The target is a bacterial antibiotic biosynthesis monooxygenase.

Target sequence: MLLLKIATTRTWHGIVPIEKAEAFQNYLKNTGIAEAKALSGNKGAYIYSLSQGEFEHFFMVSYWENIKSIHSFAGSNPHIAVTYPEDNKYCLISDPIVLHHEVQKVPLEFPLYL

Starting minibinder sequence: HNKSREELLVEYAAAWRAMQRALVNYIQVADDNGGGEMNPEEKEALERFKSAVDTWFRVIRLLQ

Structure prediction before any mutation:
């Protein structure tokens, strides 16, 4: 029986005050998204967001060949979140640990960011 | 209140994992639809994801 896995997702989650959301989205596009998409083994990287009360949630969902290919983005311990020096300018609150999931396909035609 | 801090931390971890899995599932369902009018399966997946976000947020507030 063949294994149907074709990619590994990496899902990062953080929140910012809603008034900082637009600036943070641009920041995330130019840091995490751009860096992930530039690396060998990356199959795509996307932002999804939604408002909840006074906060905007951000999810960076990236797709990779396998967890080994994530090392070029996240280092030798890929379960630790990648952080950037200016995160605190946006009052970012995020988990230090990120999750990975095995998936059967990479999205091709649905835009996943706003 | 009737939950210990340890029970709330277990709930936090579960809610955190559920929230991210629900997002991955919503993305797959939405991609299968191809961006057309949202069908009932896509609506259900989106609502499950939004509900998981609400649960995560509620649990973290209880930990404060």
């Amino acid at each position: 029986m063949l294994l149907l896995k074709i990619a590994t997702t990496r899902t990062w989650h953080g929140i910012v005050p809603i008034e900082k959301a637009e600036a943070f989205q641009n920041y995330l596009k130019n840091t995490g998204i751009a860096e992930a998409k530039a690396l060998s083994g990356n199959k795509g990287a996307y932002i999804y967001s939604l408002s909840q009360g006074e906060f905007e949630h951000f999810f960076m969902v990236s797709y990779w060949e396998n967890i080994k290919s994530i090392h070029s983005f996240a280092g030798s311990n890929p379960h630790i979140a990648v952080t950037y020096p200016e995160d605190n300018k946006y009052c970012l609150i995020s988990d230090p640990i990120v999750l990975h999931h095995e998936v059967q396909k990479v999205p091709l035609e649905f835009p996943l960011y706003l | 209140h009737n939950k210990s801090r340890e029970e709330l931390l277990v709930e936090y971890a579960a809610a955190w994992r559920a929230m991210q899995r629900a997002l991955v599932n919503y993305i797959q369902v939405a991609d299968d639809n191809g961006g057309g009018e949202m069908n009932p399966e896509e609506k259900e997946a989106l609502e499950r994801f939004k509900s998981a976000v609400d649960t995560w947020f509620r649990v973290i507030r209880l930990l404060q």

Every structure and outcome here comes from computational prediction, and none is measured.

Q: In round 1, would Asp32→Trp leave the binder holding the target any differently from the starting design?

A: No, predicted binding is essentially the same. The aspartate, on the binder's first helix, forms a salt bridge with target Lys105, while tryptophan lies against target Tyr48 and Phe110. The aromatic contact may simply offset the lost charge pair. The starting sequence remains the working design.

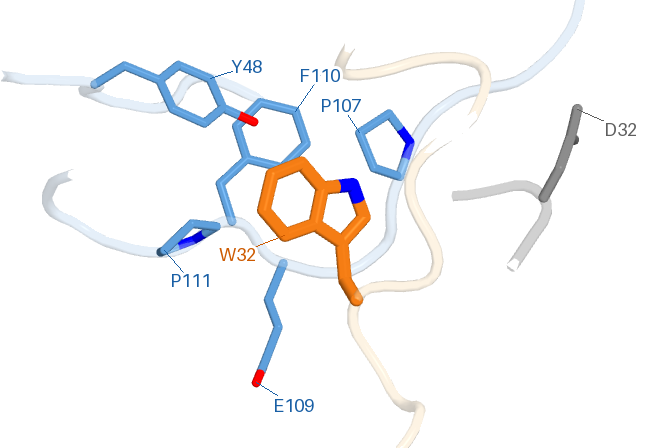
Asp32→Trp, with the old binder overlaid on the new pose, the old side chain gray, the new one orange, and target residues including Tyr48 and Phe110 blue. Throughout, dashed lines are the polar contacts of just the one model drawn; the discussion ignores those that don't recur across predictions.

Q: In round 2, are binder mutations Leu23→Ile and Asp54→Ala deleterious to binding?

A: Yes, they are predicted to be deleterious, and both are dropped. Leu23 nestles among target strand residues Tyr48, Phe59 and Val61, and Asp54 hydrogen-bonds to target Gln52. The variant cannot be placed reliably, so altered leucine packing and the lost bond are only possible causes.

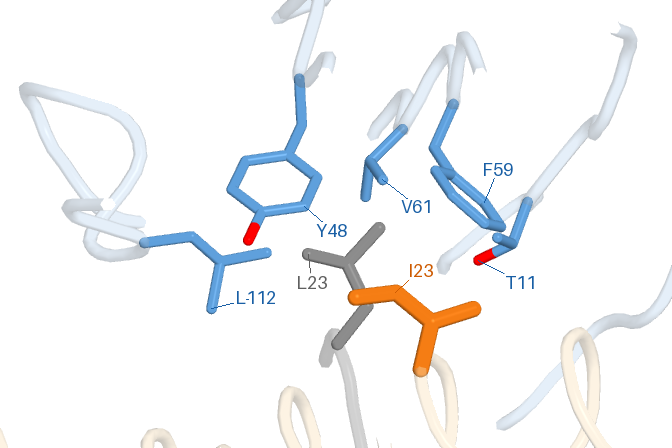
Leu23→Ile near target Tyr48, Phe59 and Val61.

Q: In round 3, does the Val53→Asn binder hold the target more tightly than the working design?

A: No; modelled binding is weaker, and valine stays. From the second helix, it rests against target Leu50 and His57. The variant's position is uncertain, but a polar amide probably suits this partly greasy surface poorly.

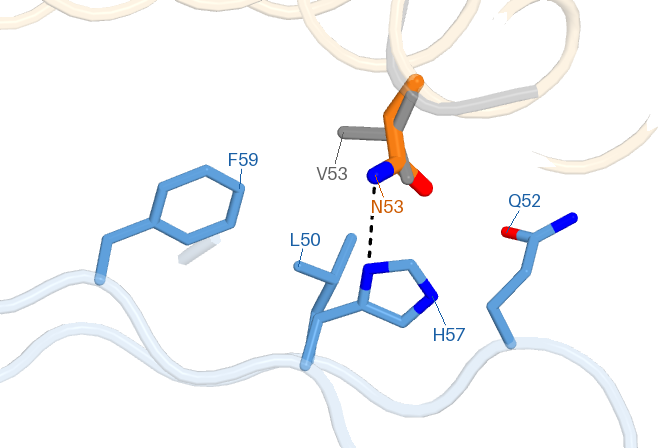
Val53→Asn near target Leu50, His57 and Phe59.

Q: In round 4, would binder mutations Tyr26→Met and Val53→Ala make any difference to binding?

A: Yes, predicted binding is far weaker, and neither is kept. Tyr26 meets target Tyr48, and Val53 covers target Leu50 and His57. Removing a ring and shrinking the valine may loosen both helices' grip, but no dependable structure emerges and the effects cannot be separated.

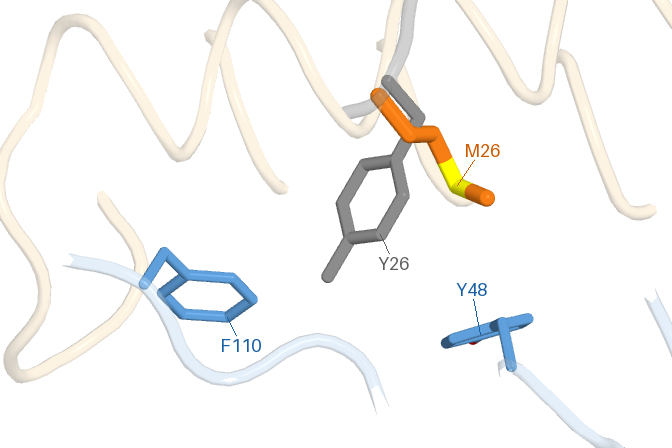
Tyr26→Met, overlaid on the earlier design's pose, near target Tyr48 and Phe110.

Q: In round 5, is pairing Leu23→Tyr with Asp31→Ile in the binder deleterious?

A: Yes, severely so in the prediction, and the working design stands. Tyrosine may crowd the space Leu23 fills beside target Phe59 and Val61. Isoleucine cannot reproduce the hydrogen bonds from Asp31 to the backbone of target Leu108 and Glu109. Without a trustworthy complex, both explanations remain conjecture.

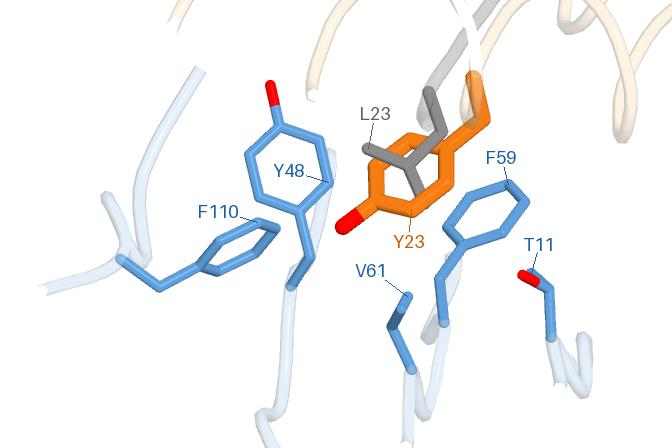
Leu23→Tyr near target Tyr48, Phe59 and Val61.

Q: In round 6, does the Trp16→Ser variant of the binder bind more tightly than the working design?

A: Yes, it is predicted to bind far more tightly, and it becomes the working design. Tryptophan spreads over target Asp95, Ile97, Val98 and Leu99, whereas serine retains only the hydrogen bond to Asp95. Meanwhile, binder Tyr12 reaches target Ile97, and binder Gln20 hydrogen-bonds to the backbone of target Ile97 and Leu99. The bulky ring plausibly keeps its neighbours from settling onto the target.

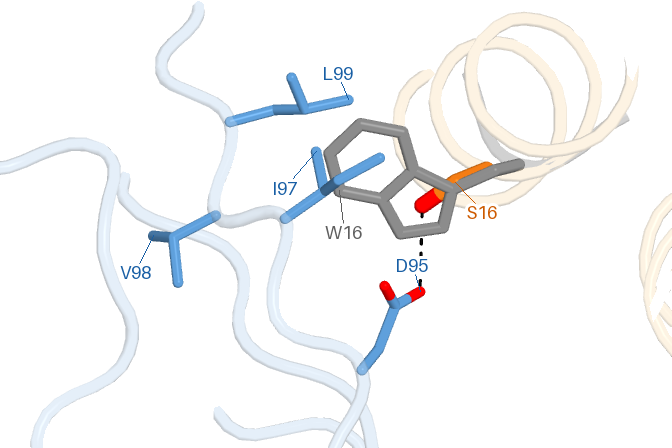
Trp16→Ser near target Asp95, Ile97, Val98 and Leu99.

Q: In round 7, would Arg17→Glu change how well the binder holds the target?

A: No, computed binding hardly differs, so arginine stays. Both side chains touch target Leu99, and glutamate adds a hydrogen bond to target His101. Tolerance of a reversed charge suggests that charge matters little here.

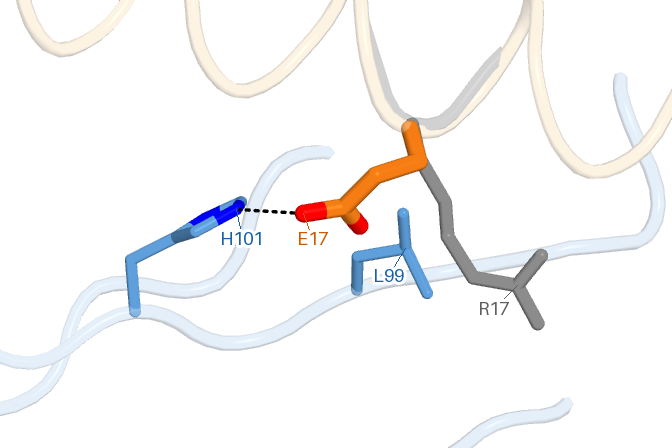
Arg17→Glu near target Leu99 and His101.

Q: In round 8, is binder mutation Trp56→Leu deleterious to binding?

A: Yes, it is modelled as deleterious and is discarded. Tryptophan spans target His13, Ile15 and His57 and hydrogen-bonds to target Asp95; leucine only grazes His13. Binder Gln20 also loses its bonds to the target backbone. This site appears to need the reach of a broad ring.

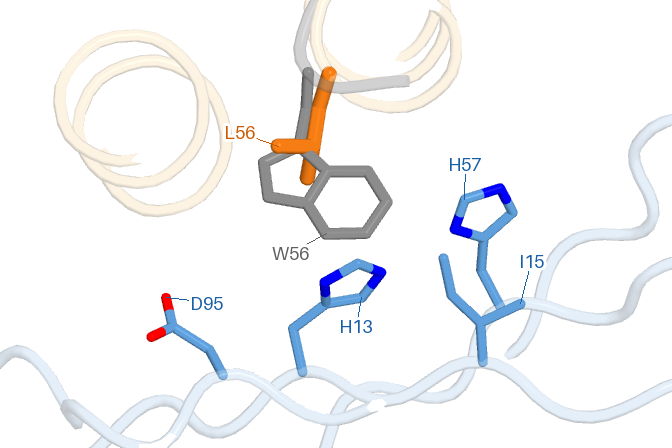
Trp56→Leu near target His13, Ile15, His57 and Asp95.

Q: In round 9, does a binder carrying Asp32→Ile and Phe49→Ser bind more tightly than the working design?

A: No; predicted binding is far weaker, and both are rejected. Asp32 pairs with target Lys105, while Phe49 sits against target Phe59 and Leu114. Isoleucine cannot form the salt bridge, and serine may leave a hydrophobic gap. The bridge looks replaceable in round 1, but neither mutation is tested alone, and this variant has no reliable placement.

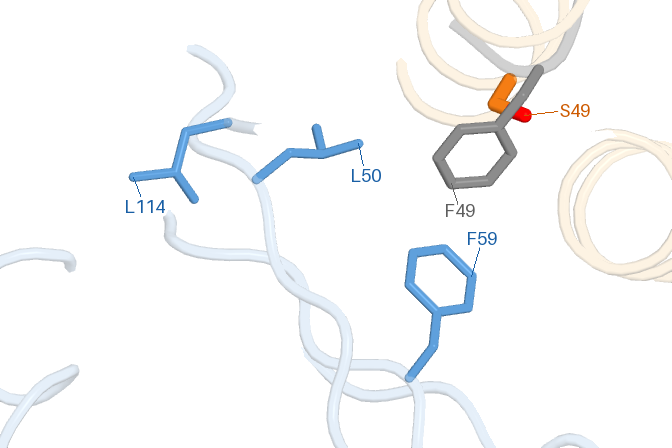
Phe49→Ser near target Leu50, Phe59 and Leu114.

Q: In round 10, would Asp54→Leu leave the binder binding any differently?

A: No, expected affinity is about the same, and aspartate is retained. Its hydrogen bond to target Gln52 gives way to simple contact between leucine and that residue, which suggests the bond is dispensable.

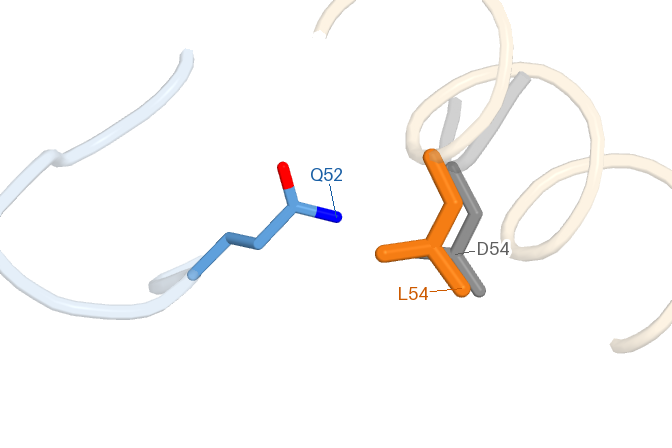
Asp54→Leu beside target Gln52.

Q: In round 11, is binder mutation Val24→Leu deleterious?

A: No; it is predicted to be advantageous and joins the working design. Valine touches target Thr9, while the longer leucine also reaches target His101. It probably fills the space over these strands better, although binder Gln20 loses its hydrogen bond to the backbone of target Leu99.

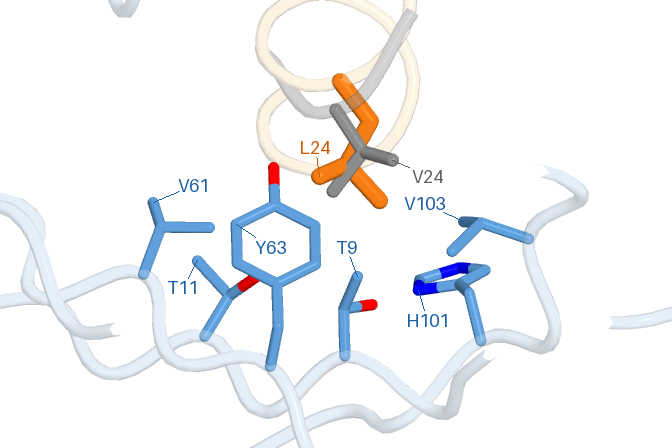
Val24→Leu near target Thr9, Thr11 and His101.

Q: In round 12, does the binder with Met19→Glu and Gln20→Val hold the target more tightly than the working design?

A: Yes, modelled binding is tighter, and both are carried forward. Glu19 preserves methionine's contact with target His13 and Phe59 and adds a hydrogen bond to His13, though it lies near the like charge of target Asp95. Val20 keeps glutamine's contact with target Thr11 and Leu99 and adds His101. The gain could come from the new bond, the nonpolar packing or both.

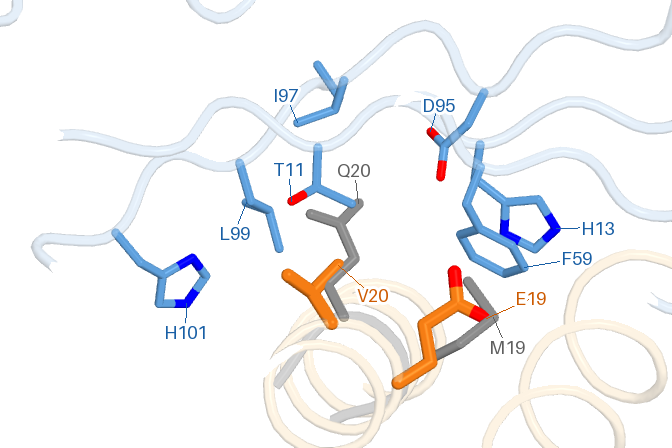
Met19→Glu and Gln20→Val near target Thr11, His13, Phe59 and Leu99.

Q: In round 13, would binder mutation Lys50→Arg alter binding?

A: No, the prediction is essentially unchanged, and lysine stays. Lys50 leans on target Leu50, and its backbone hydrogen-bonds to target Gln52. Arginine merely brushes target Leu50, Ser51 and Gln52, so close contact here seems to contribute little.

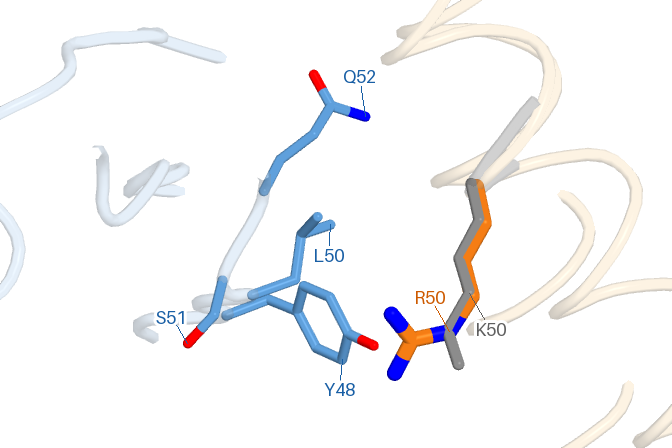
Lys50→Arg near target Leu50, Ser51 and Gln52.

Q: In round 14, are binder mutations Asp31→Val and Gly35→Lys deleterious together?

A: No, they are computed to be neutral, and neither is adopted. Asp31 forms a salt bridge with target Lys105 and bonds to the backbone of target Leu108 and Glu109; valine instead touches target Pro111. In the binder's loop, Lys35 makes a salt bridge with target Glu109, which glycine scarcely reaches. The gains and losses may cancel.

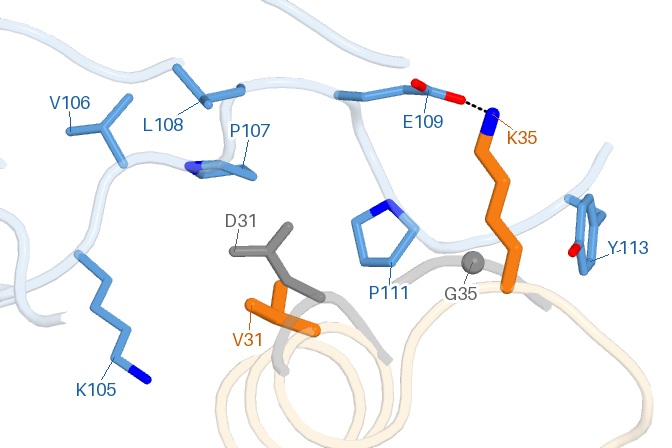
Asp31→Val and Gly35→Lys near target Lys105, Glu109 and Pro111.

Q: In round 15, does the binder with Glu19→Tyr and Ile27→Leu bind more tightly than the working design?

A: No; predicted binding is weaker, and the pair is set aside. Tyr19 preserves glutamate's contacts with target His13 and Phe59. Leu27 keeps target Val61 but loses isoleucine's hold on target Pro107, Phe110 and Pro111, and binder Trp56 loses target His57 and Asp95. These losses may explain the decline, though neither mutation can be blamed individually.

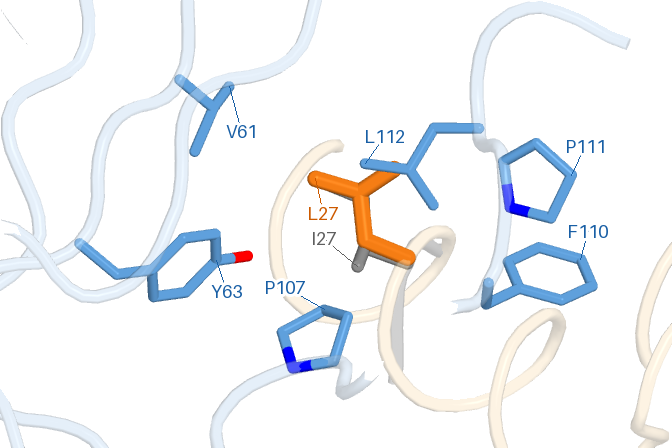
Ile27→Leu near target Val61, Pro107, Phe110 and Pro111.

Q: In round 16, would Arg17→Glu with Ile60→Trp leave the binder holding the target any differently?

A: Yes, it is predicted to bind more strongly, and both enter the working design. Glu17 trades arginine's contact with target Leu99 for a hydrogen bond to target His101. Ile60 has no stable partner, whereas tryptophan reaches target Ile15 and Ile93. Since Arg17→Glu alone is neutral in round 7, covering this hydrophobic patch is the likelier cause, although that comparison uses an earlier working design.

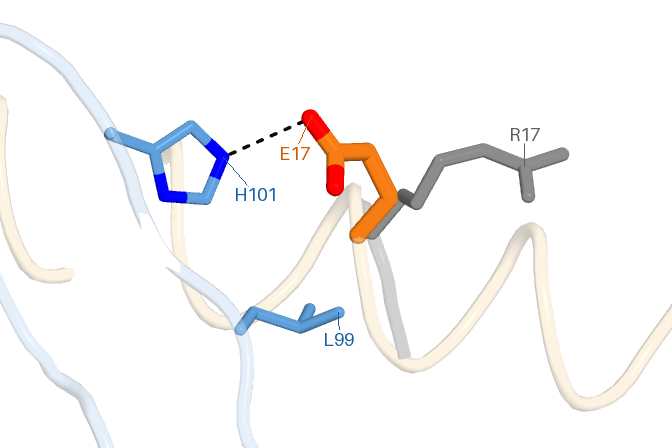
Arg17→Glu beside target Leu99 and His101.

Q: In round 17, are binder mutations Asp31→Tyr and Phe57→Tyr deleterious?

A: No, they are neutral in the prediction, and the working design is unchanged. Tyr31 lies against target Pro107 and Phe110, perhaps compensating for aspartate's lost bonds to target Lys105 and Leu108. Tyr57 keeps phenylalanine's contact with target Phe55 and His57 but loses Gln52.

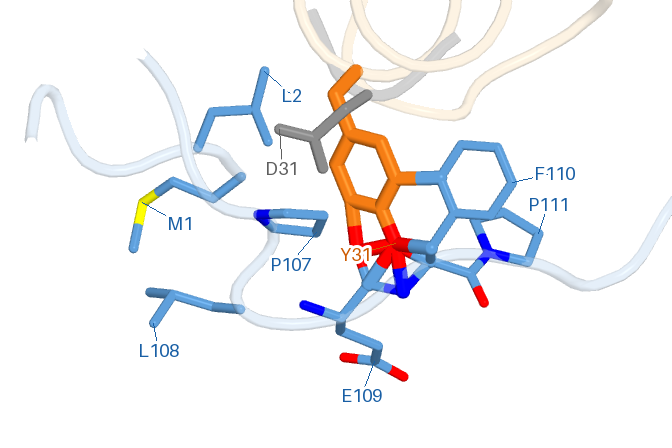
Asp31→Tyr near target Pro107, Leu108 and Phe110.

The best design overall comes from round 16. It carries Trp16→Ser, Arg17→Glu, Met19→Glu, Gln20→Val, Val24→Leu and Ile60→Trp, and is predicted to bind far better than the starting design, with a confidently modelled interface.

Its sequence: HNKSREELLVEYAAASEAEVRALLNYIQVADDNGGGEMNPEEKEALERFKSAVDTWFRVWRLLQ

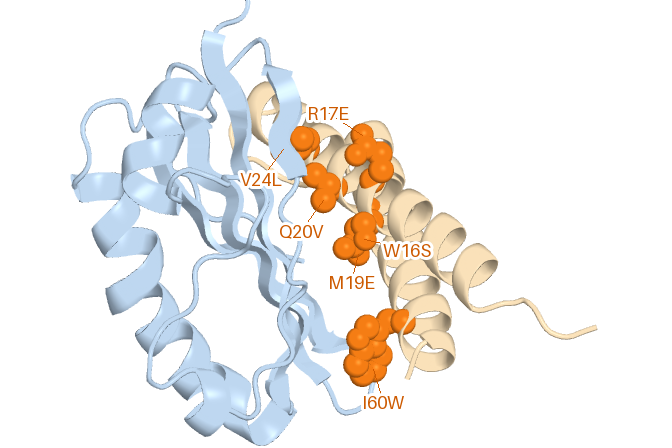
The whole final complex, with the target pale blue, the binder pale orange and side chains that differ from the start as orange spheres.

Against this target, the predictions favor two helices that lay nonpolar side chains across the strands. On the binder's first helix, Val20, Leu23, Leu24 and Ile27 supply aliphatic groups that cover target Thr9, Thr11, Tyr48, Phe59, Val61, Leu99 and His101. On the second, a compact Val53 and aromatic Phe49, Trp56 and Phe57 cover the surface around target His13, Leu50, His57 and Phe59, while binder Trp60 extends the interface to target Ile15 and Ile93.

Polar contacts surround this core: binder Tyr12 with target Asp95, binder Glu19 with target His13, and binder Asp31 and Asp32 with target Lys105. Binder positions 17, 31, 32, 50 and 54 each accept some substitution with little predicted effect, though position 31 is only tested in pairs.

The predictions favor a small serine over tryptophan at binder position 16, and disfavor asparagine at 53 or leucine at 56. They also disfavor every paired mutation tried that replaces binder Leu23, Tyr26, Ile27 or Phe49, so those residues are safest left in place.